User: The target is a DUF4280 domain-containing protein: MSSVANGQGEKYVVDGATIQCSAGTSVGKLHLPYSHKATINGKKVLTIQDNQSLACIGCMGQCKNRDQLPPCVPSTNMQWQQGKATVCLGSTPALLSTAIIVCSHGGVIKVVADGQ

The starting design is an 83-residue minibinder: QTLELAAGGLPAELSKQGFVLHVDENNENVILYRDIDTPELLARIPARNVEEVRIDVKDEYFAEILKDGRVKIFRVKDAKFLN

How does it sit?

Model: Binder Leu3 and Leu5 pair backbones with the target from Thr86 to Gly90. On a second binder strand, Ala12 and Leu14 pair with target Lys37 and Thr39, while binder loops reach the target's N-terminus. All structures and binding effects here are computed, not measured.

User: What comes of changing the binder's threonine 2 to isoleucine, lysine 16 to proline and isoleucine 36 to leucine?

Model: Thr2 rests on target Thr86 and Cys88, Lys16 meets target Met1, Ser3 and Val4, and Ile36 meets target Asn6 and Lys84. Predicted affinity is higher, making this design the baseline for further replacements. Pro16 lies against target Ser3 and Ile40, Ile2 makes little contact, and Leu36 keeps the old partners. Proline may steady the loop, though its effect is not isolated.

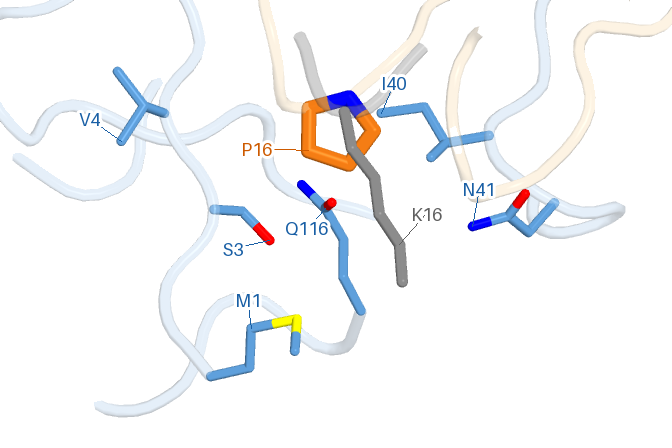
Lysine 16 (gray, old) to proline (orange, new), with target residues including Met1, Ser3, Val4 and Ile40 in blue. In every panel, a dashed line is a polar contact in that particular model; some don't hold up in repeat predictions, and the text doesn't count them.

User: And leucine 5 to glutamine, glutamine 17 to arginine, valine 20 to isoleucine and aspartate 35 to glutamate?

Model: Leu5 nestles against target Val87 and Leu89, Gln17 grazes target Val4, Val20 has no lasting contact, and Asp35 hydrogen-bonds to target Thr86. Predicted affinity is far lower, so the baseline stays. No reliable pose emerges; polar glutamine may suit Leu5's hydrophobic patch poorly.

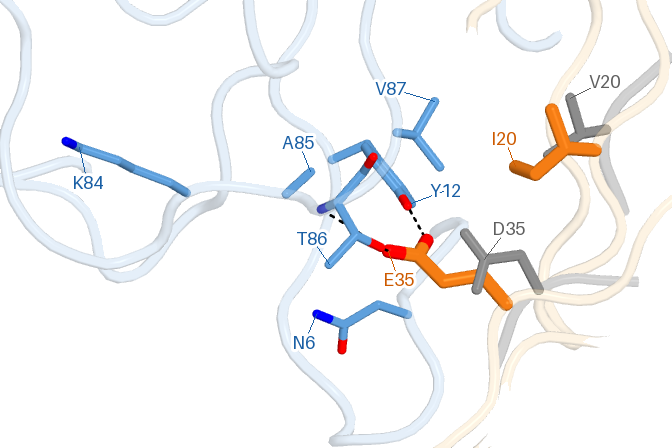
Aspartate 35 to glutamate and valine 20 to isoleucine, with target Tyr12, Lys84 and Thr86.

User: What about glycine 9 to glutamine, glutamine 17 to tryptophan and aspartate 37 to leucine?

Model: The originals only brush the target: Gly9 at Lys37, Gln17 at Val4, and Asp37 at Asn6 and Thr86. This design has much lower predicted affinity. Its placement is uncertain, and those light contacts do not explain the loss.

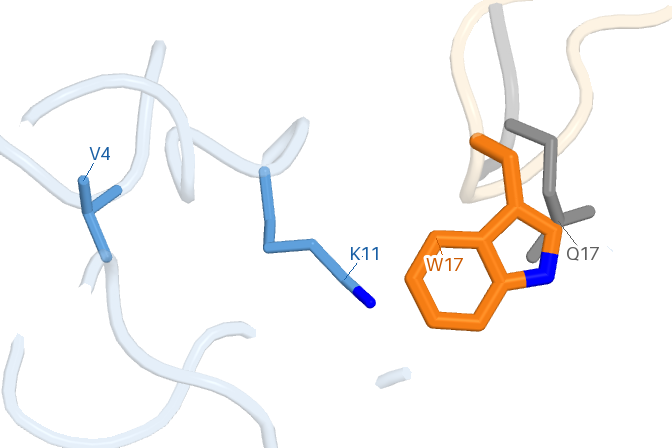
Glutamine 17 to tryptophan, with target Val4 and Lys11.

User: Glutamate 4 to phenylalanine alone?

Model: Glu4 skims target Cys88 and Gly90. Predicted affinity is lower. Phe4 settles against Cys88, and binder Ile2 and Ala6 gain packing, so the contacts leave the decline unexplained.

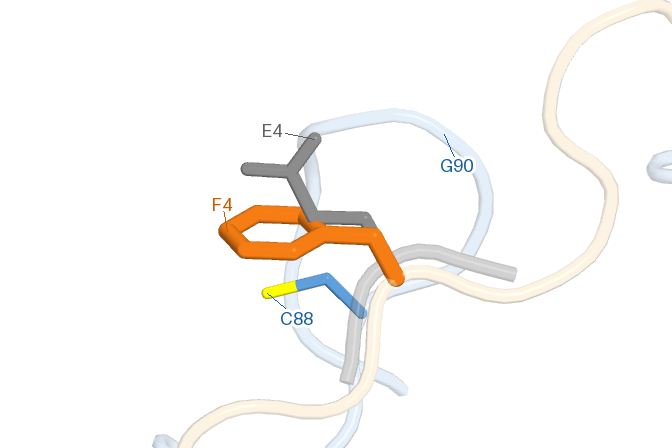
Glutamate 4 to phenylalanine, with target Cys88 and Gly90.

User: How about leucine 14 to methionine, aspartate 37 to leucine and isoleucine 55 to tyrosine?

Model: Leu14 sits among target Tyr12, Ile40 and Val45; Asp37 grazes target Asn6 and Thr86, and Ile55 target Asn41. Predicted affinity comes out far lower, with no dependable pose. Flexible methionine may fit the hydrophobic cluster less well, but any of the three could be responsible.

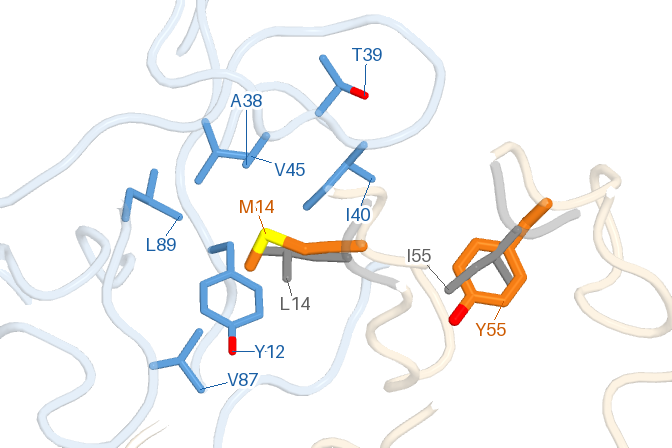
Leucine 14 to methionine and isoleucine 55 to tyrosine, with target Tyr12, Ile40 and Val45.

User: Alanine 12 to aspartate, glutamate 13 to serine and aspartate 37 to asparagine?

Model: Ala12 lies against target Ala38, Glu13 hydrogen-bonds to target Thr39, and Asp37 skims target Asn6 and Thr86. The result is much lower predicted affinity and an uncertain pose. A charge in alanine's small space could disrupt the strand pairing.

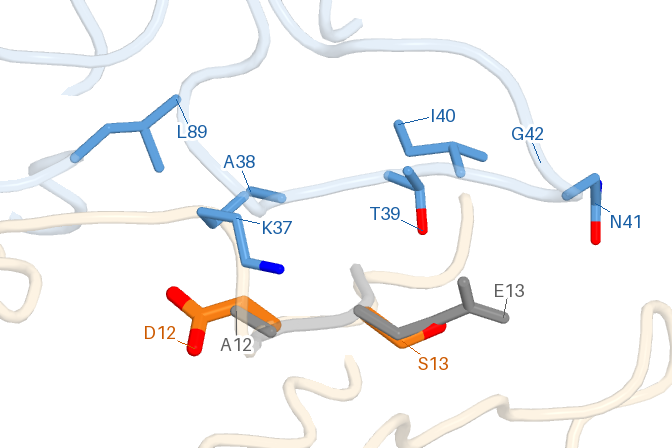
Alanine 12 to aspartate and glutamate 13 to serine, overlaid on the earlier pose, with target Lys37, Ala38 and Thr39.

User: What of glutamate 4 to histidine, glycine 9 to glutamine, leucine 10 to tyrosine and proline 16 to tryptophan?

Model: Glu4 brushes target Cys88 and Gly90, Gly9 and Leu10 brush target Lys37, and Pro16 leans on target Ser3 and Ile40. Predicted affinity is far lower. The binder has no clear placement, perhaps because tryptophan adds bulk while removing proline's rigidity.

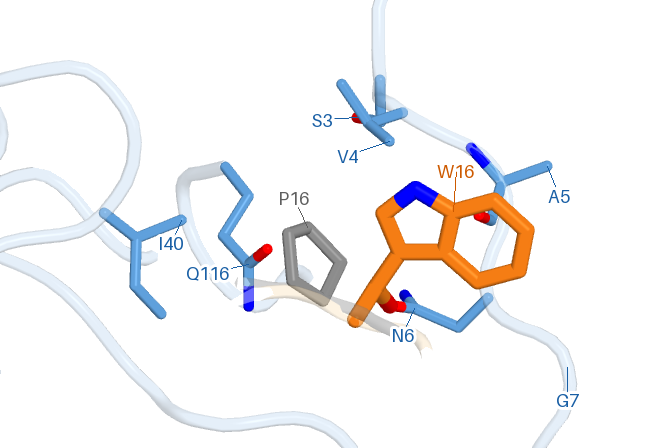
Proline 16 to tryptophan, with target Ser3, Val4 and Ile40.

User: Leucine 14 to isoleucine?

Model: Leu14 contacts target Tyr12, Ile40 and Val45. With its isomer, predicted affinity is lower. Ile14 keeps the first two partners but loses Val45, and binder Pro16, Asp35 and Pro39 also lose contacts. Branching nearer the backbone probably shifts the fit.

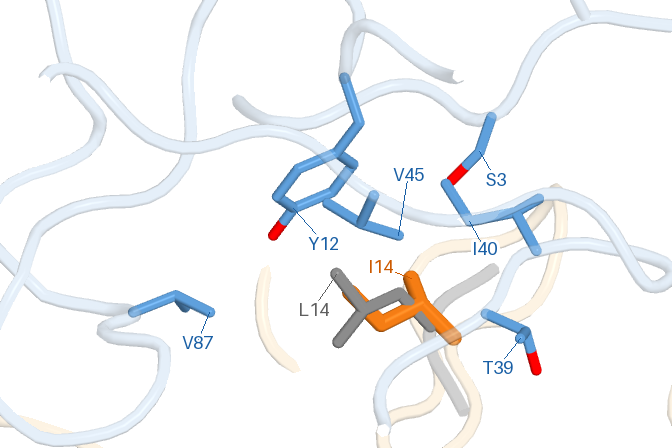
Leucine 14 to isoleucine, with target Tyr12, Ile40 and Val45.

User: Glutamate 4 to phenylalanine with leucine 5 to methionine and leucine 36 to phenylalanine?

Model: Glu4 grazes target Cys88 and Gly90, Leu5 covers target Val87 and Leu89, and Leu36 meets target Asn6 and Lys84. Predicted affinity is much lower, and no trustworthy pose forms. Phe4 alone costs less, suggesting that one or both leucine replacements add to the loss.

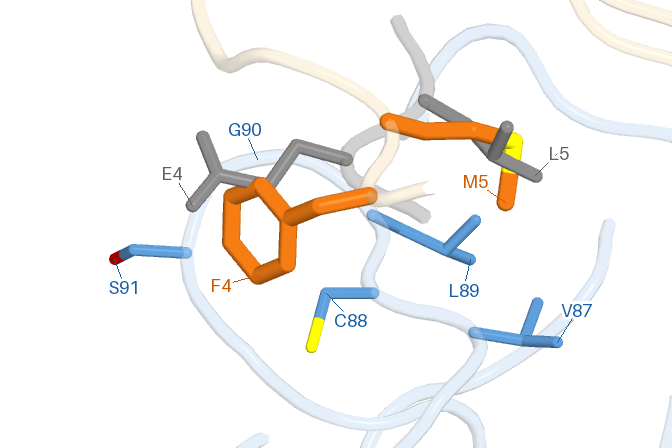
Leucine 5 to methionine and glutamate 4 to phenylalanine, with target Val87, Cys88 and Leu89.

User: Leucine 14 to valine, serine 15 to threonine, proline 16 to tyrosine and isoleucine 55 to leucine?

Model: Leu14 and Pro16 share target Ile40, while Ser15 skims target Tyr12 and Ile55 target Asn41. Together these give far lower predicted affinity and an unresolved pose. Valine may be too short for Leu14's site, though the causes cannot be separated.

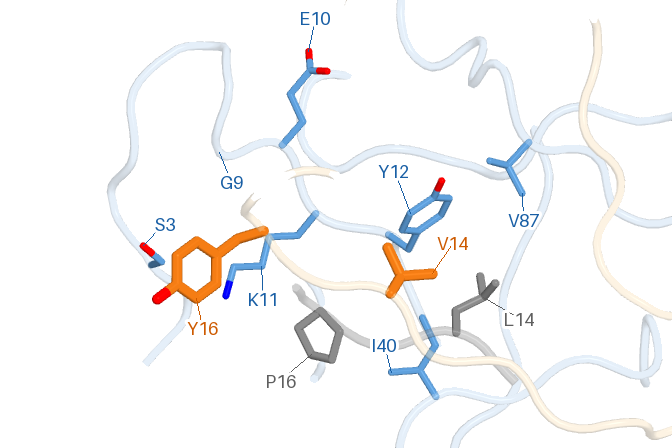
Leucine 14 to valine and proline 16 to tyrosine, with target Ser3, Tyr12 and Ile40.

User: And leucine 14 to tyrosine?

Model: Leu14 occupies the cluster around target Tyr12 and Ile40. Predicted affinity is far lower. This replacement alone leaves no reliable pose, suggesting that the site cannot accommodate a large ring with a polar tip.

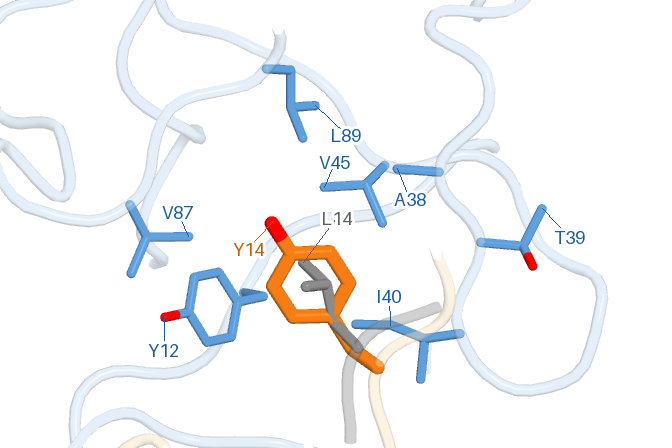
Leucine 14 to tyrosine, with target Tyr12, Ile40 and Val45.

User: Leucine 5 to phenylalanine?

Model: Leu5 rests on target Val87 and Leu89 while its backbone bonds to target Cys88 and Gly90. Much lower predicted affinity follows, with placement uncertain. Hydrophobicity seems insufficient here: a rigid ring may obstruct the backbone pairing.

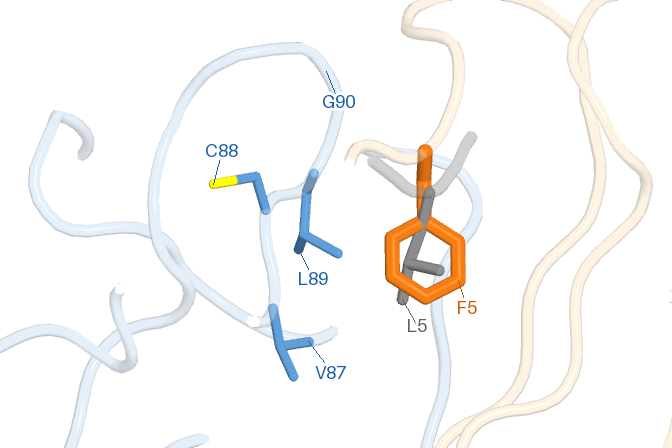
Leucine 5 to phenylalanine, with target Val87, Cys88 and Leu89.

User: Alanine 6 to threonine?

Model: Ala6 lightly touches target His36, Lys37 and Gly90. Predicted affinity is higher, and this becomes the baseline. Thr6 hydrogen-bonds to the backbones of target His36 and Gly90 and fits against target Lys37 and Ala38. Its hydroxyl probably helps by bridging the two target segments that the binder's strands grip.

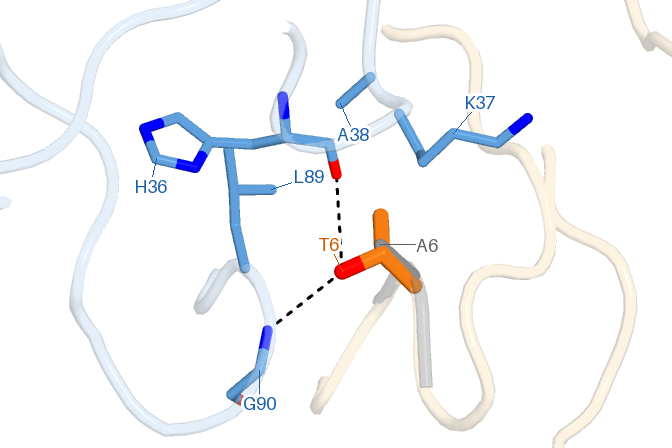
Alanine 6 to threonine, with target His36, Lys37, Ala38 and Gly90.

User: What about proline 39 to tyrosine, arginine 44 to glutamate and valine 57 to proline?

Model: Pro39 sits against target Thr86, Arg44 has no lasting contact, and Val57 grazes target Asn41. The design has higher predicted affinity and replaces the baseline. Tyr39 keeps that packing and hydrogen-bonds to Thr86's backbone and side chain, while Glu44 and Pro57 make no stable contact. The new bonds plausibly help, though tyrosine is not tested alone. Binder Leu14 also trades target Val45 for Val4, so Val45 contact appears dispensable.

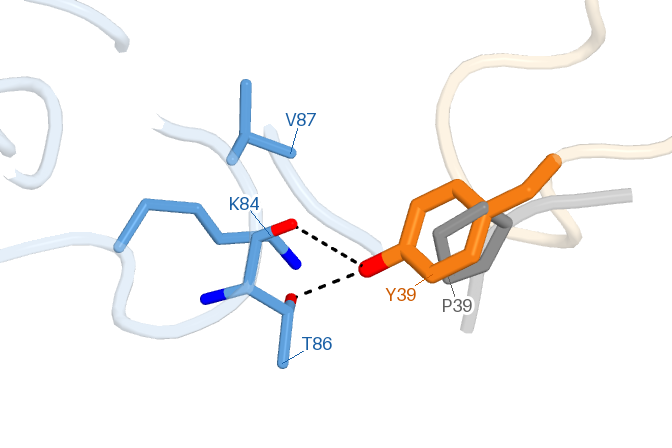
Proline 39 to tyrosine, with target Lys84, Thr86 and Val87.

User: Serine 15 to tyrosine, proline 16 to isoleucine and aspartate 37 to glutamine?

Model: Ser15 brushes target Val4, Pro16 now rests on target Ser2 and Val4, and Asp37 skims target Asn6, Gly7 and Lys84. Predicted affinity is far lower, without a dependable pose. Extra bulk and the loss of proline may unsettle the end of the second strand.

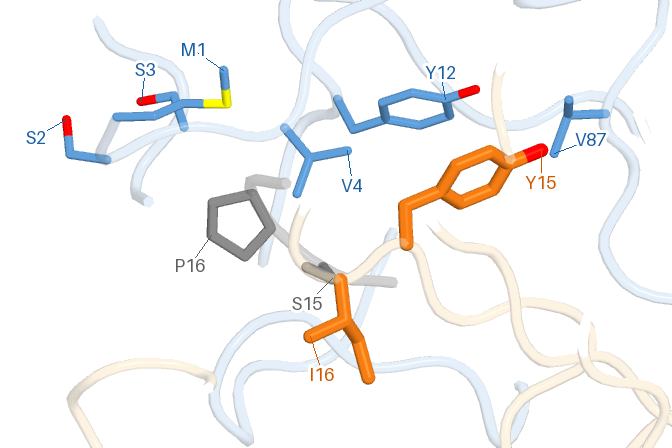
Serine 15 to tyrosine and proline 16 to isoleucine, overlaid on the earlier pose, with target Ser2, Val4 and Tyr12.

User: Glutamate 4 to phenylalanine, alanine 7 to lysine, glutamine 17 to methionine and aspartate 37 to valine?

Model: Glu4 grazes target Cys88 and Gly90, Ala7 target Gly90, and Asp37 target Asn6, Gly7 and Lys84; Gln17 now has no steady partner. Predicted affinity is higher, so all four enter the baseline. Phe4, Lys7 and Val37 lie against target Cys88, Gly90 and Gly7 respectively, Met17 stays free, and binder Leu3, Leu5 and Tyr39 close around target Val87. Tighter packing may explain the gain, but Phe4, unfavorable alone earlier, cannot take the credit.

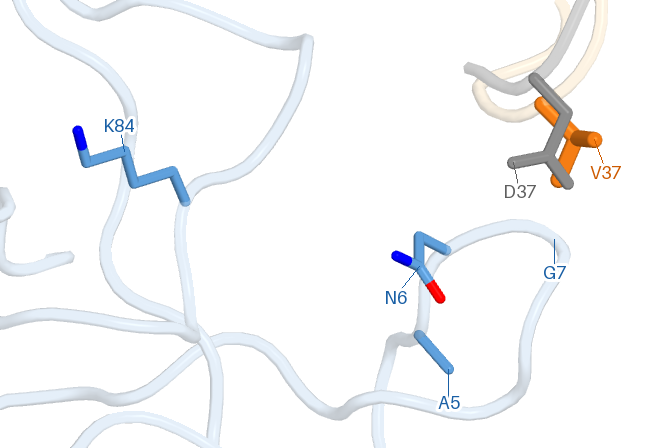
Aspartate 37 to valine, with target Asn6, Gly7 and Lys84.

User: Isoleucine 2 to proline, threonine 6 to alanine, alanine 47 to leucine and glutamate 51 to valine?

Model: Ile2 skims target Thr86 and Cys88, Thr6 bridges target His36 and Gly90, Ala47 has no stable contact, and Glu51 forms a salt bridge with target Lys37. Predicted affinity ends up much lower. Ala6 retains only packing against Lys37, and binder positions 51 and 52 both lose their salt bridges to it. These missing polar links are a likely cause.

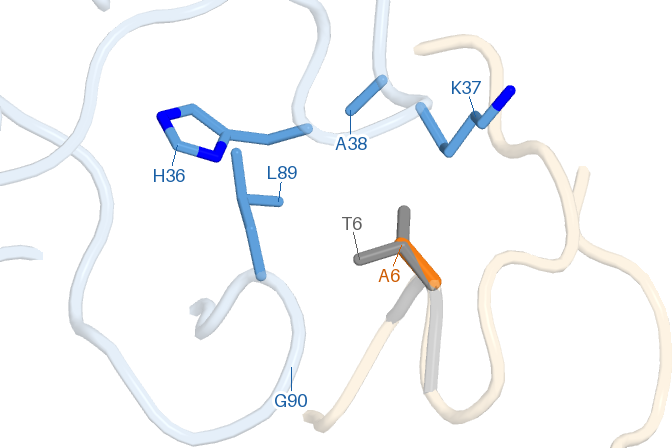
Threonine 6 to alanine, with target His36, Lys37 and Gly90.

User: Threonine 6 to alanine with serine 15 to glycine, isoleucine 31 to valine and aspartate 68 to glycine?

Model: Thr6 makes the same bridge, Ser15 brushes target Val4, and Ile31 and Asp68 lack steady target partners. Predicted affinity is far lower. Ala6 cannot form the bridge, and binder Glu51 and Glu52 each lose a link to target Lys37. Both reversions point to the hydroxyl's importance, although neither isolates it.

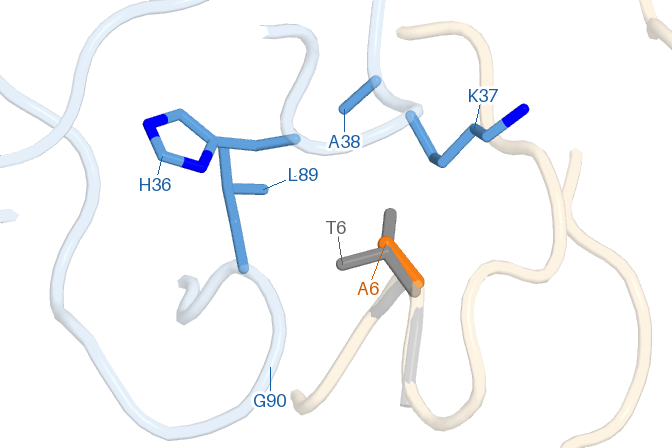
Threonine 6 to alanine, with target His36, Ala38 and Gly90.

User: Which design is best overall?

Model: The current baseline, whose predicted affinity is far higher than the start's and whose interface is confidently modelled. It carries Ile2, Phe4, Thr6, Lys7, Pro16, Met17, Leu36, Val37, Tyr39, Glu44 and Pro57.

Its sequence is: QILFLTKGGLPAELSPMGFVLHVDENNENVILYRDLVTYELLAEIPARNVEEVRIDPKDEYFAEILKDGRVKIFRVKDAKFLN

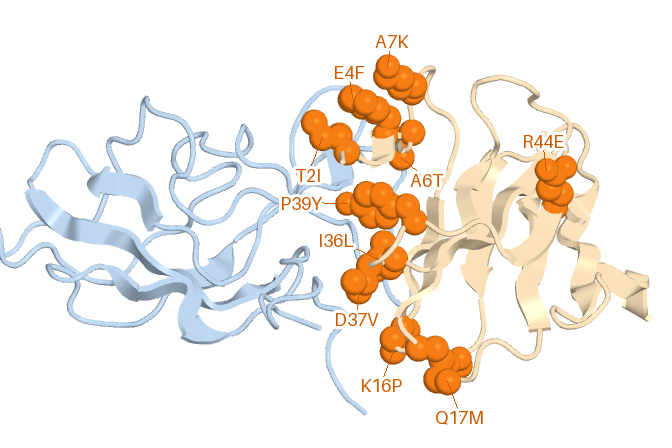
The final complex, with the target pale blue, the binder pale orange and side chains that differ from the start as orange spheres.

User: What does this target want from a binder?

Model: The predictions favor two binder strands pairing with the target backbone at Thr86 to Gly90 and Lys37 to Thr39. The clearest binder preferences are leucine at 5 and 14 for the hydrophobic patches, and threonine at 6 to bridge the two segments. Grouped replacements more tentatively support a small Ala12, a rigid Pro16, Tyr39 bonding to target Thr86, and an acidic Glu51, joined by Glu52, beside target Lys37. The predictions argue against aromatic rings at binder positions 5 or 14, branching near the backbone at 14, and removing the hydroxyl at 6.